Scientist: The target is a PARP-type domain-containing protein from Alphaproteobacteria: MTEKRLWIALVTFERRDEKQHMLPEWAHGACGWMVAVAQDEEAARGLLVRDVESQGFRVLAIEDEREVFGDDEIEEVDDHLAMNFRVIEPRKQTVWGTIHGYMGEGEA

The starting binder is a nanobody: QVQLQESGGGLVQPGGSLRLSCAASGRTSGFYAMGWFRQAPGKGREFVASIKWRSGSTDYTDSVKGRFTISRDNAKNTMYLQMNNLKPEDTATYYCARSFIPRYLRVAGNYEHWGQGTQVTVSS

Backbone model:
């Protein structure tokens, strides 16, 4: 029986293809907290990268990654992430929280 | 909801010092960084300094390096700006702000929450 552990991390990413439409046109990139369900930190990181990149993004950084043991710890970083985690389907291994778009330096 | 309140502004002579405080209250989950901006009459908001909350990593605009120090107290949810060797050109309304973004912290548009501002006037 495989033990599944919970990991959170702040993931920063940007559009890989100009035609990516999940971010508003004003956004240079975005970040958000995510949950991964994985056996260890390296597996968690791989799941996060794979999910973000499957959506047409390039991962720029994964920061503040740590193991958590319940939805209270998830809620500490993002209420929406905790809400989404509570309804995760059994086979899903990643959960997205609030996505915060950002502007680059020199953009209006 | 989050509220940011600046304090510590005032009138000071050139060469003097002030310490600004920014206290956060209300629900405060998940922010990444805080910053100070300032606005002189007739000008836009100018980046002064930022601090990444967990790491303590700091950044400053060139005109304040060596004179201003940003810091934070995690237990009090409070950020500070120690301003030394003040000059007339430092005269402005100073705003604290909070961001969920780990990059481009010099860009005011990347901060979601703002205080009401505190006036700093440097004059003889």
């Amino acid at each position: 029986m495989t033990e599944k552990r919970l990991w959170i991390a702040l993931v920063t990413f940007e559009r890989r293809d100009e035609k990516q439409h999940m971010l508003p046109e004003w956004a240079h990139g975005a970040c958000g907290w995510m949950v991964a369900v994985a056996q260890d930190e390296e597996a968690a990181r791989g799941l996060l990268v794979r999910d973000v990149e499957s959506q047409g993004f390039r991962v720029l950084a994964i920061e503040d990654e740590r193991e958590v043991f319940g939805d209270d710890e998830i809620e500490e970083v993002d209420d929406h992430l905790a809400m989404n985690f509570r309804v995760i389907e059994p086979r899903k291994q990643t959960v997205w929280g609030t996505i915060h778009g950002y502007m680059g330096e020199g953009e209006a | 909801q989050v509220q940011l309140q600046e304090s510590g502004g005032g009138l000071v002579q050139p060469g003097g010092s002030l310490r600004l405080s920014c206290a956060a209250s209300g629900r405060t989950s998940g922010f990444y960084a805080m910053g100070w901006f300032r606005q002189a009459p007739g000008k836009g908001r100018e980046f002064v300094a930022s601090i990444k909350w967990r790491s303590g990593s700091t950044d400053y605009t060139d005109s304040v390096k060596g004179r201003f120090t940003i810091s934070r107290d995690n237990a009090k949810n409070t950020m500070y700006l120690q301003m030394n060797n003040l000059k007339p050109e430092d005269t402005a309304t100073y705003y604290c702000a909070r961001s969920f973004i780990p990059r481009y912290l010099r860009v005011a548009g990347n901060y979601e929450h703002w205080g009401q501002g505190t006036q700093v006037t440097v004059s003889s």

Where do they meet?

Colleague: The binder's CDR3 loop lies across target strands carrying L10, T12, H28, C31, H100 and Y102, and reaches the loop from M103 to E105. CDR1 meets target L10, E63 and D79, while CDR2 sits beside target D64 and R66. Numbering is sequential along each chain, not an antibody scheme. All structures and outcomes here are computed predictions, not measurements.

Scientist: The first step swaps in Y104N and N110Y in CDR3. Is the prediction better, worse or a tie?

Colleague: Far worse, so the start remains our reference, the best design so far. Binder Y104 lies against target H28, Y102, G104 and E105, and binder N110 hydrogen-bonds to the backbone of target M103. The variant cannot be placed reliably, so neither swap can be singled out.

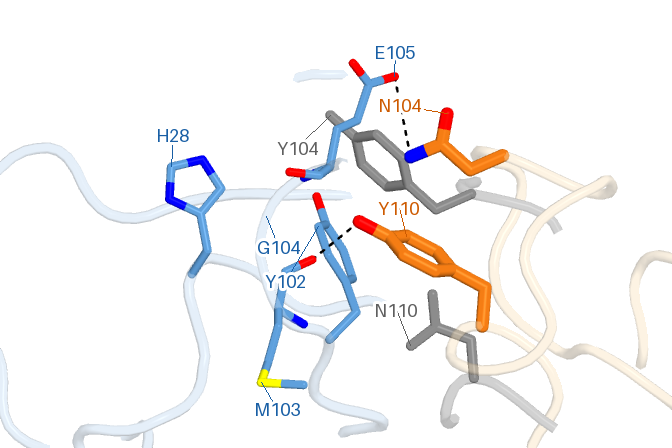
Y104N and N110Y near target H28, Y102 and M103, with old side chains gray, new ones orange and target residues blue. Only one of the repeated predictions is pictured each time, with dashes for its possible hydrogen bonds; the text counts only contacts that most of the models share.

Scientist: Is Y32V in CDR1, with F100Y in CDR3, predicted to improve on the reference?

Colleague: Yes, and both carry forward. Binder residue 32 gives up a hydrogen bond to target E63, keeps L10 and gains W33, so a compact hydrophobic side chain may suit that patch. Either ring at binder position 100 rests on target H100. The credit belongs to the pair.

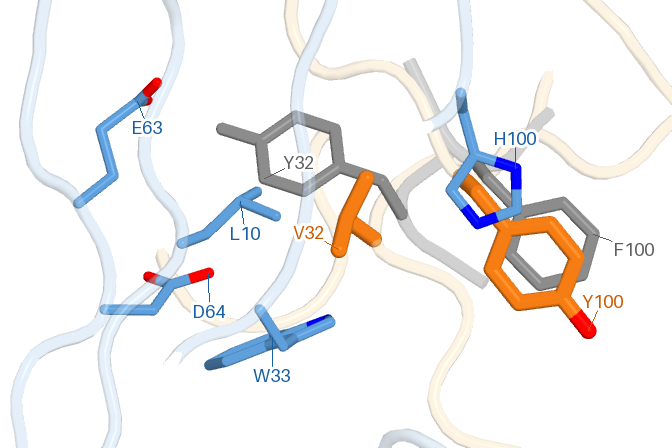
Y32V and F100Y with target L10, W33, E63 and H100.

Scientist: Are F31Y in CDR1 and R103T in CDR3 favorable for predicted binding?

Colleague: Yes, and this becomes the reference. Binder residue 31 has no lasting target contact in either form. Residue 103 shifts from target T12 to Y102. Short, neutral threonine may fit these strands better than arginine, though an indirect effect of F31Y is possible.

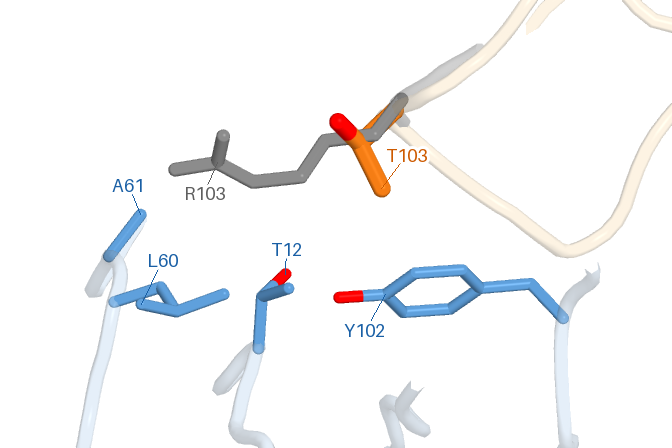
R103T with target T12, L60 and Y102.

Scientist: Is modelled binding worse or better with T103I and Y104L?

Colleague: Far worse. Binder I103 adds target T12, but L104 keeps only target Y102, losing G104, E105 and the hydrogen bond that tyrosine makes to H28 in the reference. Leucine may be too short and nonpolar here, although I103 could share the blame.

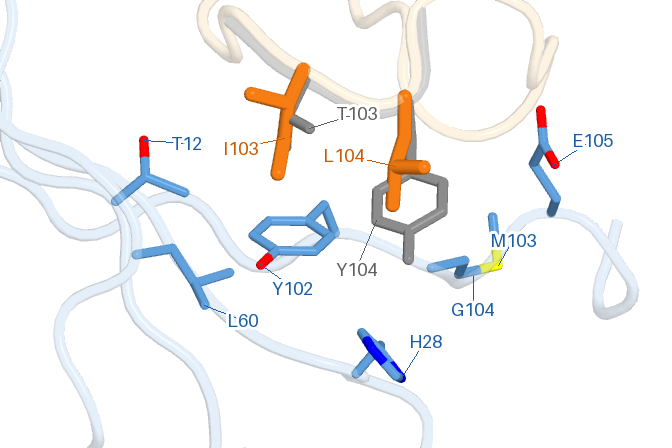
T103I and Y104L with target T12, H28, Y102 and E105.

Scientist: Do S29L in CDR1 and Y100E compromise predicted recognition?

Colleague: Yes, severely. Binder residue 29 only grazes the target either way. Binder E100 still meets target H100, but binder V32 loses target W33 and binder R54 loses target R66. Replacing a ring with a negative charge plausibly suits this acid-rich target poorly.

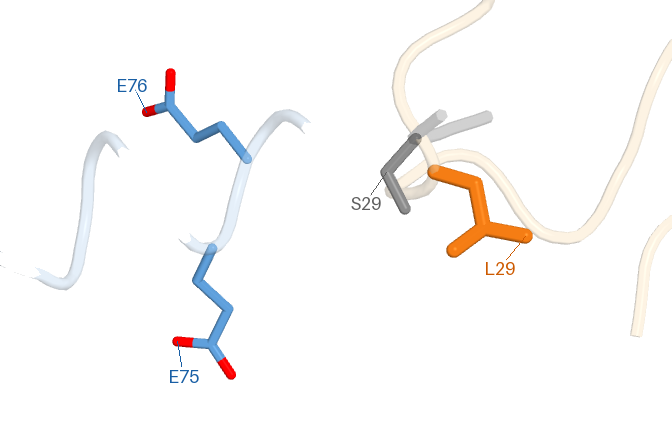
S29L beside target E75 and E76.

Scientist: Are R27H in CDR1 and G109V in CDR3 expected to weaken the interaction?

Colleague: No, it is essentially unaffected, and the reference stays. Binder residue 27 loses its salt bridge to target D79, while V109 settles against target M103 and A108, where glycine only brushes M103. A loss and a gain may cancel.

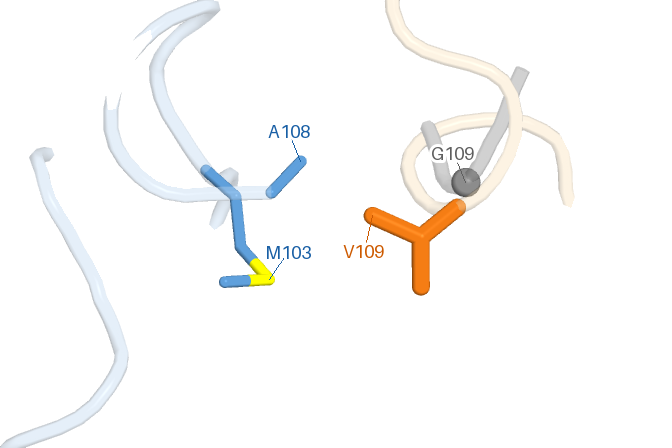
G109V with target M103 and A108.

Scientist: Better, worse or a tie for R27H with its CDR1 neighbor G30I?

Colleague: Worse, as predicted against the reference. The bridge to target D79 goes again, while binder I30 meets target V77 and binder I101 gains target C31. Those additions may not repay the lost charge pair.

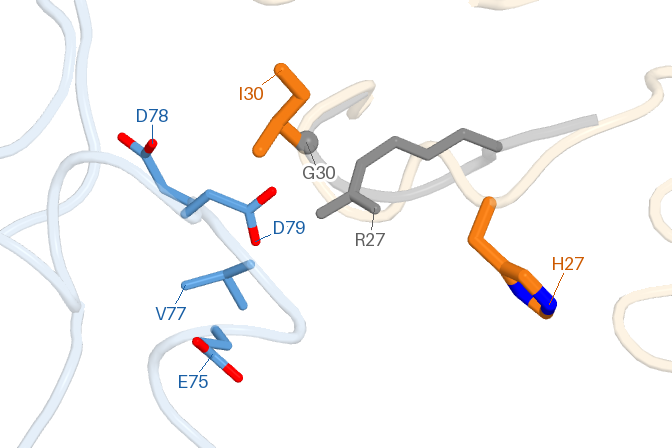
R27H and G30I with target E75, V77 and D79.

Scientist: Is S55G in CDR2, with P102F in CDR3, a predicted improvement?

Colleague: No, a large setback. Binder residue 55 makes no stable contact either way. Binder P102 nestles against target L10 and C31, whereas phenylalanine trades C31 for E63. Binder V32, R54 and I101 also lose target W33, R66 and H100, respectively. Proline's small, rigid ring may help seat the loop.

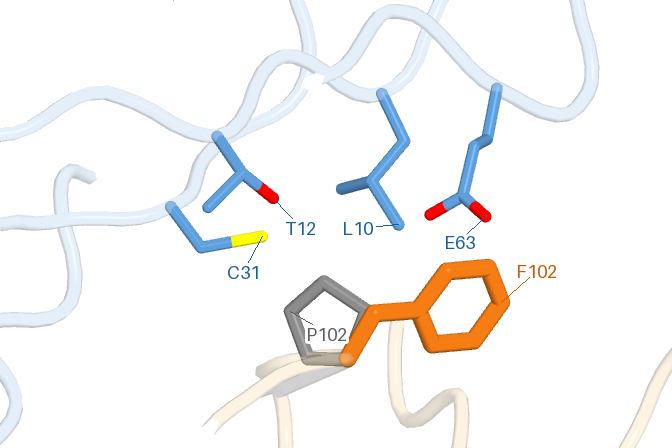
P102F with target L10, C31 and E63.

Scientist: Do the predictions count Y100D with N110Y as favorable?

Colleague: No, strongly unfavorable. No dependable arrangement emerges, so the fate of the contacts with target H100, Y102 and M103 is unknown. An acid at binder position 100 and tyrosine at 110 each appear in earlier large losses, making both suspects.

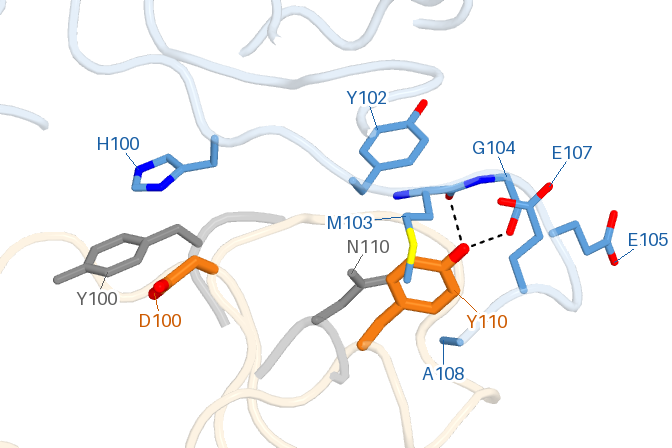
Y100D and N110Y with target H100, Y102 and M103.

Scientist: Is computed binding worse or better with R54D in CDR2 and P102N?

Colleague: Worse. Binder R54 touches target D64 and R66, despite sharing R66's charge. Aspartate keeps only D64, putting acid beside acid. Binder N102 retains target L10 but loses C31. Repulsion, a looser loop or both could explain it.

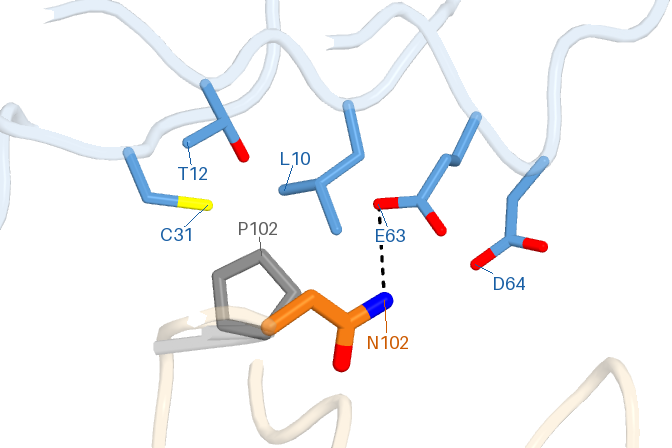
P102N with target L10, C31 and D64.

Scientist: Does restoring starting residues through V32Y and T103R compromise modelled recognition?

Colleague: Yes, greatly. Binder Y32 regains its hydrogen bond to target E63 but loses W33, and R103 moves from target Y102 to T12 and L60. Binder R54 also leaves target D64 and R66, and binder I101 leaves target H100. The larger side chains may displace neighboring loops.

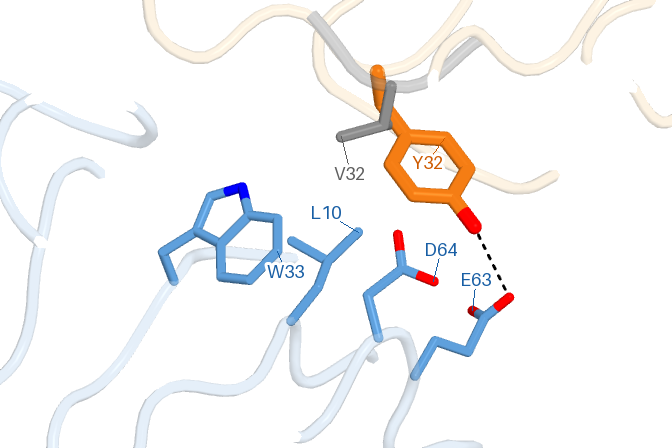
V32Y with target L10, W33 and E63.

Scientist: Do Y100F and T103R weaken the predicted interaction?

Colleague: Yes, it weakens. Binder F100 keeps target H100, while R103 exchanges target Y102 for T12. This step shares T103R with the previous one but loses less, suggesting that binder V32 matters more than the hydroxyl of Y100.

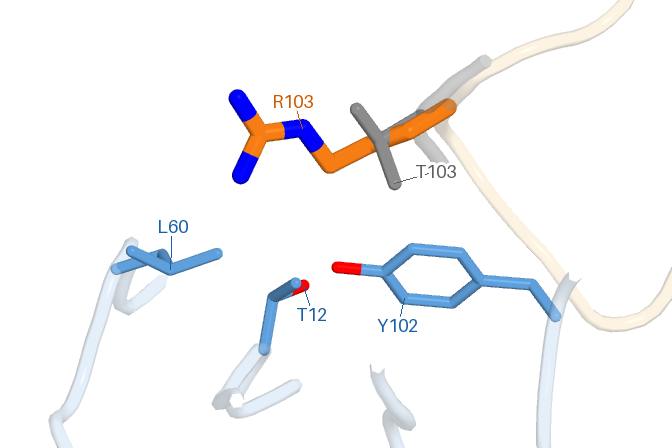
T103R with target T12, L60 and Y102.

Scientist: How is Y100L with Y104K predicted to fare: better, worse or a tie?

Colleague: A tie, so the reference holds. Binder L100 still meets target H100. Binder K104 loses target H28 and G104 but keeps Y102 and E105. Lysine's long chain and positive charge near that glutamate may compensate. Neither binder ring seems indispensable in this combination.

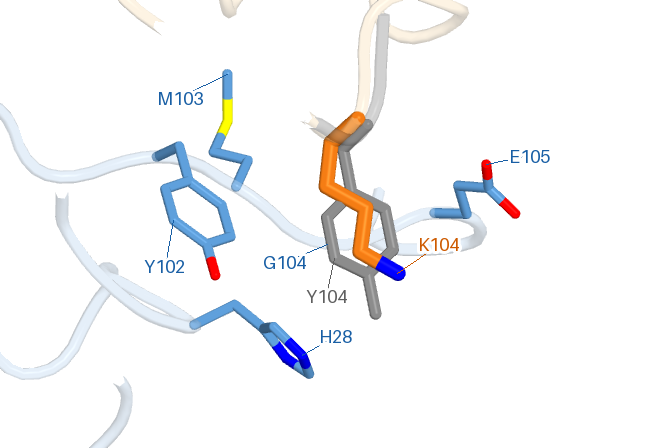
Y104K with target H28, Y102 and E105.

Scientist: Are R27N and Y104L expected to improve on the reference?

Colleague: No, they set it back. Binder N27 replaces the salt bridge to target D79 with a hydrogen bond. Binder L104 touches target Y102, G104 and E105 but loses H28. Unlike lysine, it offers no charge in return, though either swap could be responsible.

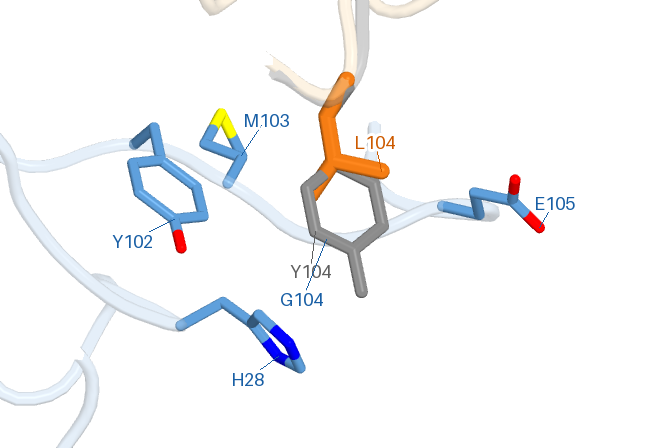
Y104L with target H28, Y102, G104 and E105.

Scientist: Is R54W, with V107Y in CDR3, favorable for computed binding?

Colleague: No, unfavorable. Binder residue 54 leaves target D64 and R66 for W33, E76 and V77. Residue 107 touches target E105 either way. Binder S29 gains a hydrogen bond to the backbone of target D79, but binder Y104 loses its bond to target H28. The added bulk may shift how the binder sits.

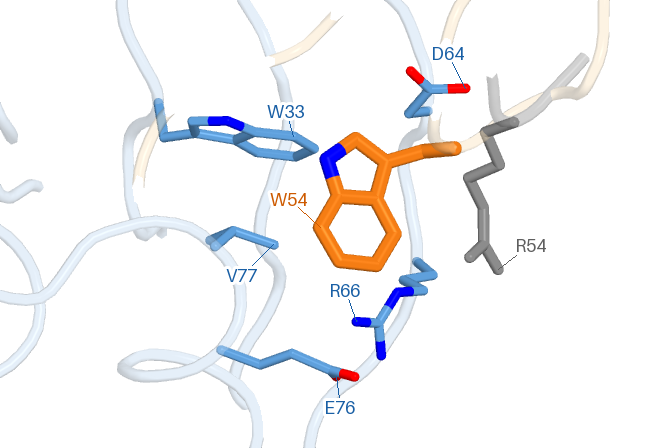
R54W with target W33, D64, R66, E76 and V77.

Scientist: Is predicted binding worse or better with G30I and, in CDR3, I101V?

Colleague: Better, and both join the reference. Binder V101 keeps target H100 and Y102 and adds C31. Binder I30 only skims target E76 and V77, but binder R27 and S29 gain hydrogen bonds to the backbone of target E75 and E76, respectively. CDR1 may sit better against that helix. Contact with target C31 also appears in losing variants, so it cannot explain the gain alone.

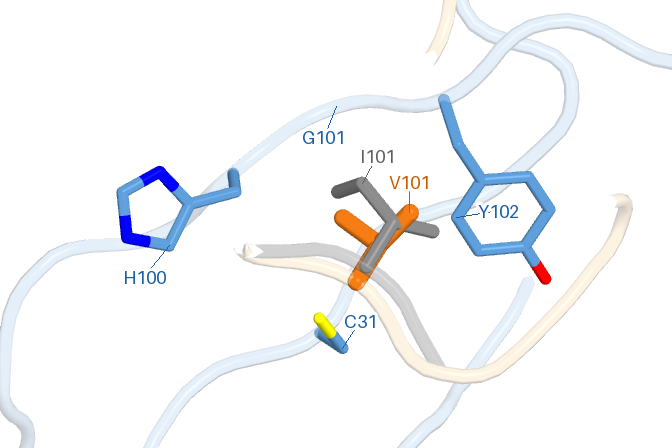
I101V with target C31, H100 and Y102.

Scientist: Are Y100I and T103A expected to compromise recognition?

Colleague: Yes, badly. Binder I100 still touches target H100, and A103 still touches target Y102, although binder V32 loses target W33. These contacts do little to explain so large a drop.

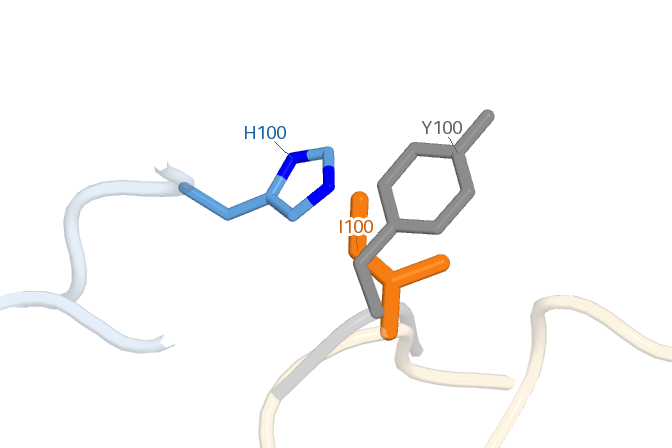
Y100I beside target H100.

Scientist: Do R54E and S55E weaken the modelled interaction?

Colleague: Yes, sharply. Binder E54 keeps target D64 but loses R66. Binder S55 just brushes target D64, whereas E55 puts negative charge near target E63. Binder V32 also loses target W33. Repulsion from this acidic stretch is a likely cause.

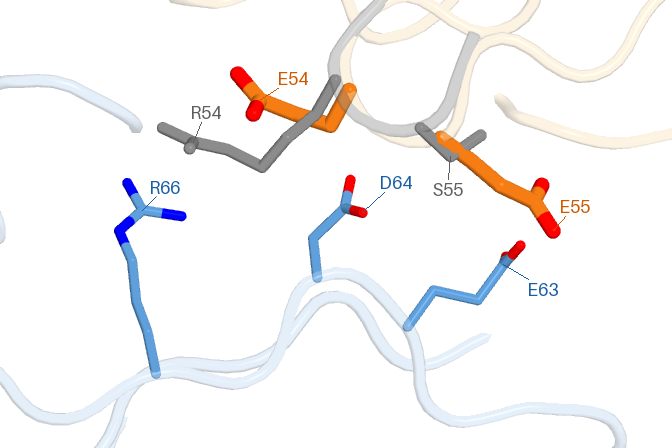
R54E and S55E with target E63, D64 and R66.

Scientist: Is the prediction for V32I with N110K better, worse or a tie?

Colleague: Far worse. In the reference, binder V32 fits against target L10 and W33, and binder N110 bonds to the backbone of target M103. The variant has no trustworthy placement to compare. Every step replacing N110 ends this way, which implicates it, though always alongside another swap.

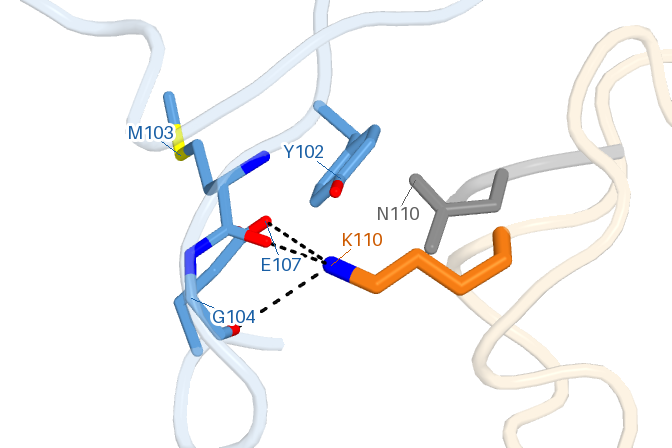
N110K with target Y102, M103 and G104.

Scientist: Which design comes out best overall?

Colleague: The one carrying G30I, F31Y, Y32V, F100Y, I101V and R103T. It is predicted to bind far better than the start, with a confidently modelled interface: QVQLQESGGGLVQPGGSLRLSCAASGRTSIYVAMGWFRQAPGKGREFVASIKWRSGSTDYTDSVKGRFTISRDNAKNTMYLQMNNLKPEDTATYYCARSYVPTYLRVAGNYEHWGQGTQVTVSS

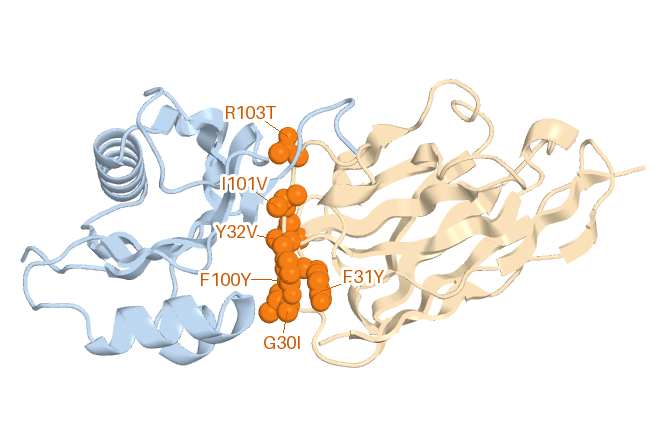
The final complex, with the target pale blue, the binder pale orange and side chains that differ from the start as orange spheres.

Scientist: What does this target want from a binder?

Colleague: The swaps come in pairs, so individual preferences are inferred. The predictions favor compact binder residues over the target's strands: V32 on target L10 and W33, V101 on target C31, H100 and Y102, P102 on target L10 and C31, and T103 on target Y102. They favor binder Y100 against target H100 and binder Y104 bonded to target H28, though leucine and lysine, respectively, tie when used together. They also favor keeping binder N110, whose small amide suits the backbone of target M103.

Around the edge, they favor positive and polar groups facing acidic residues: binder R27 with target D79, K52 with target E63, R54 with target D64, and S29 with the backbone of target E76. On the binder, they argue against acids at 54, 55 and 100, bulky rings at 32, 54, 102 and 110, arginine at 103 and leucine at 104.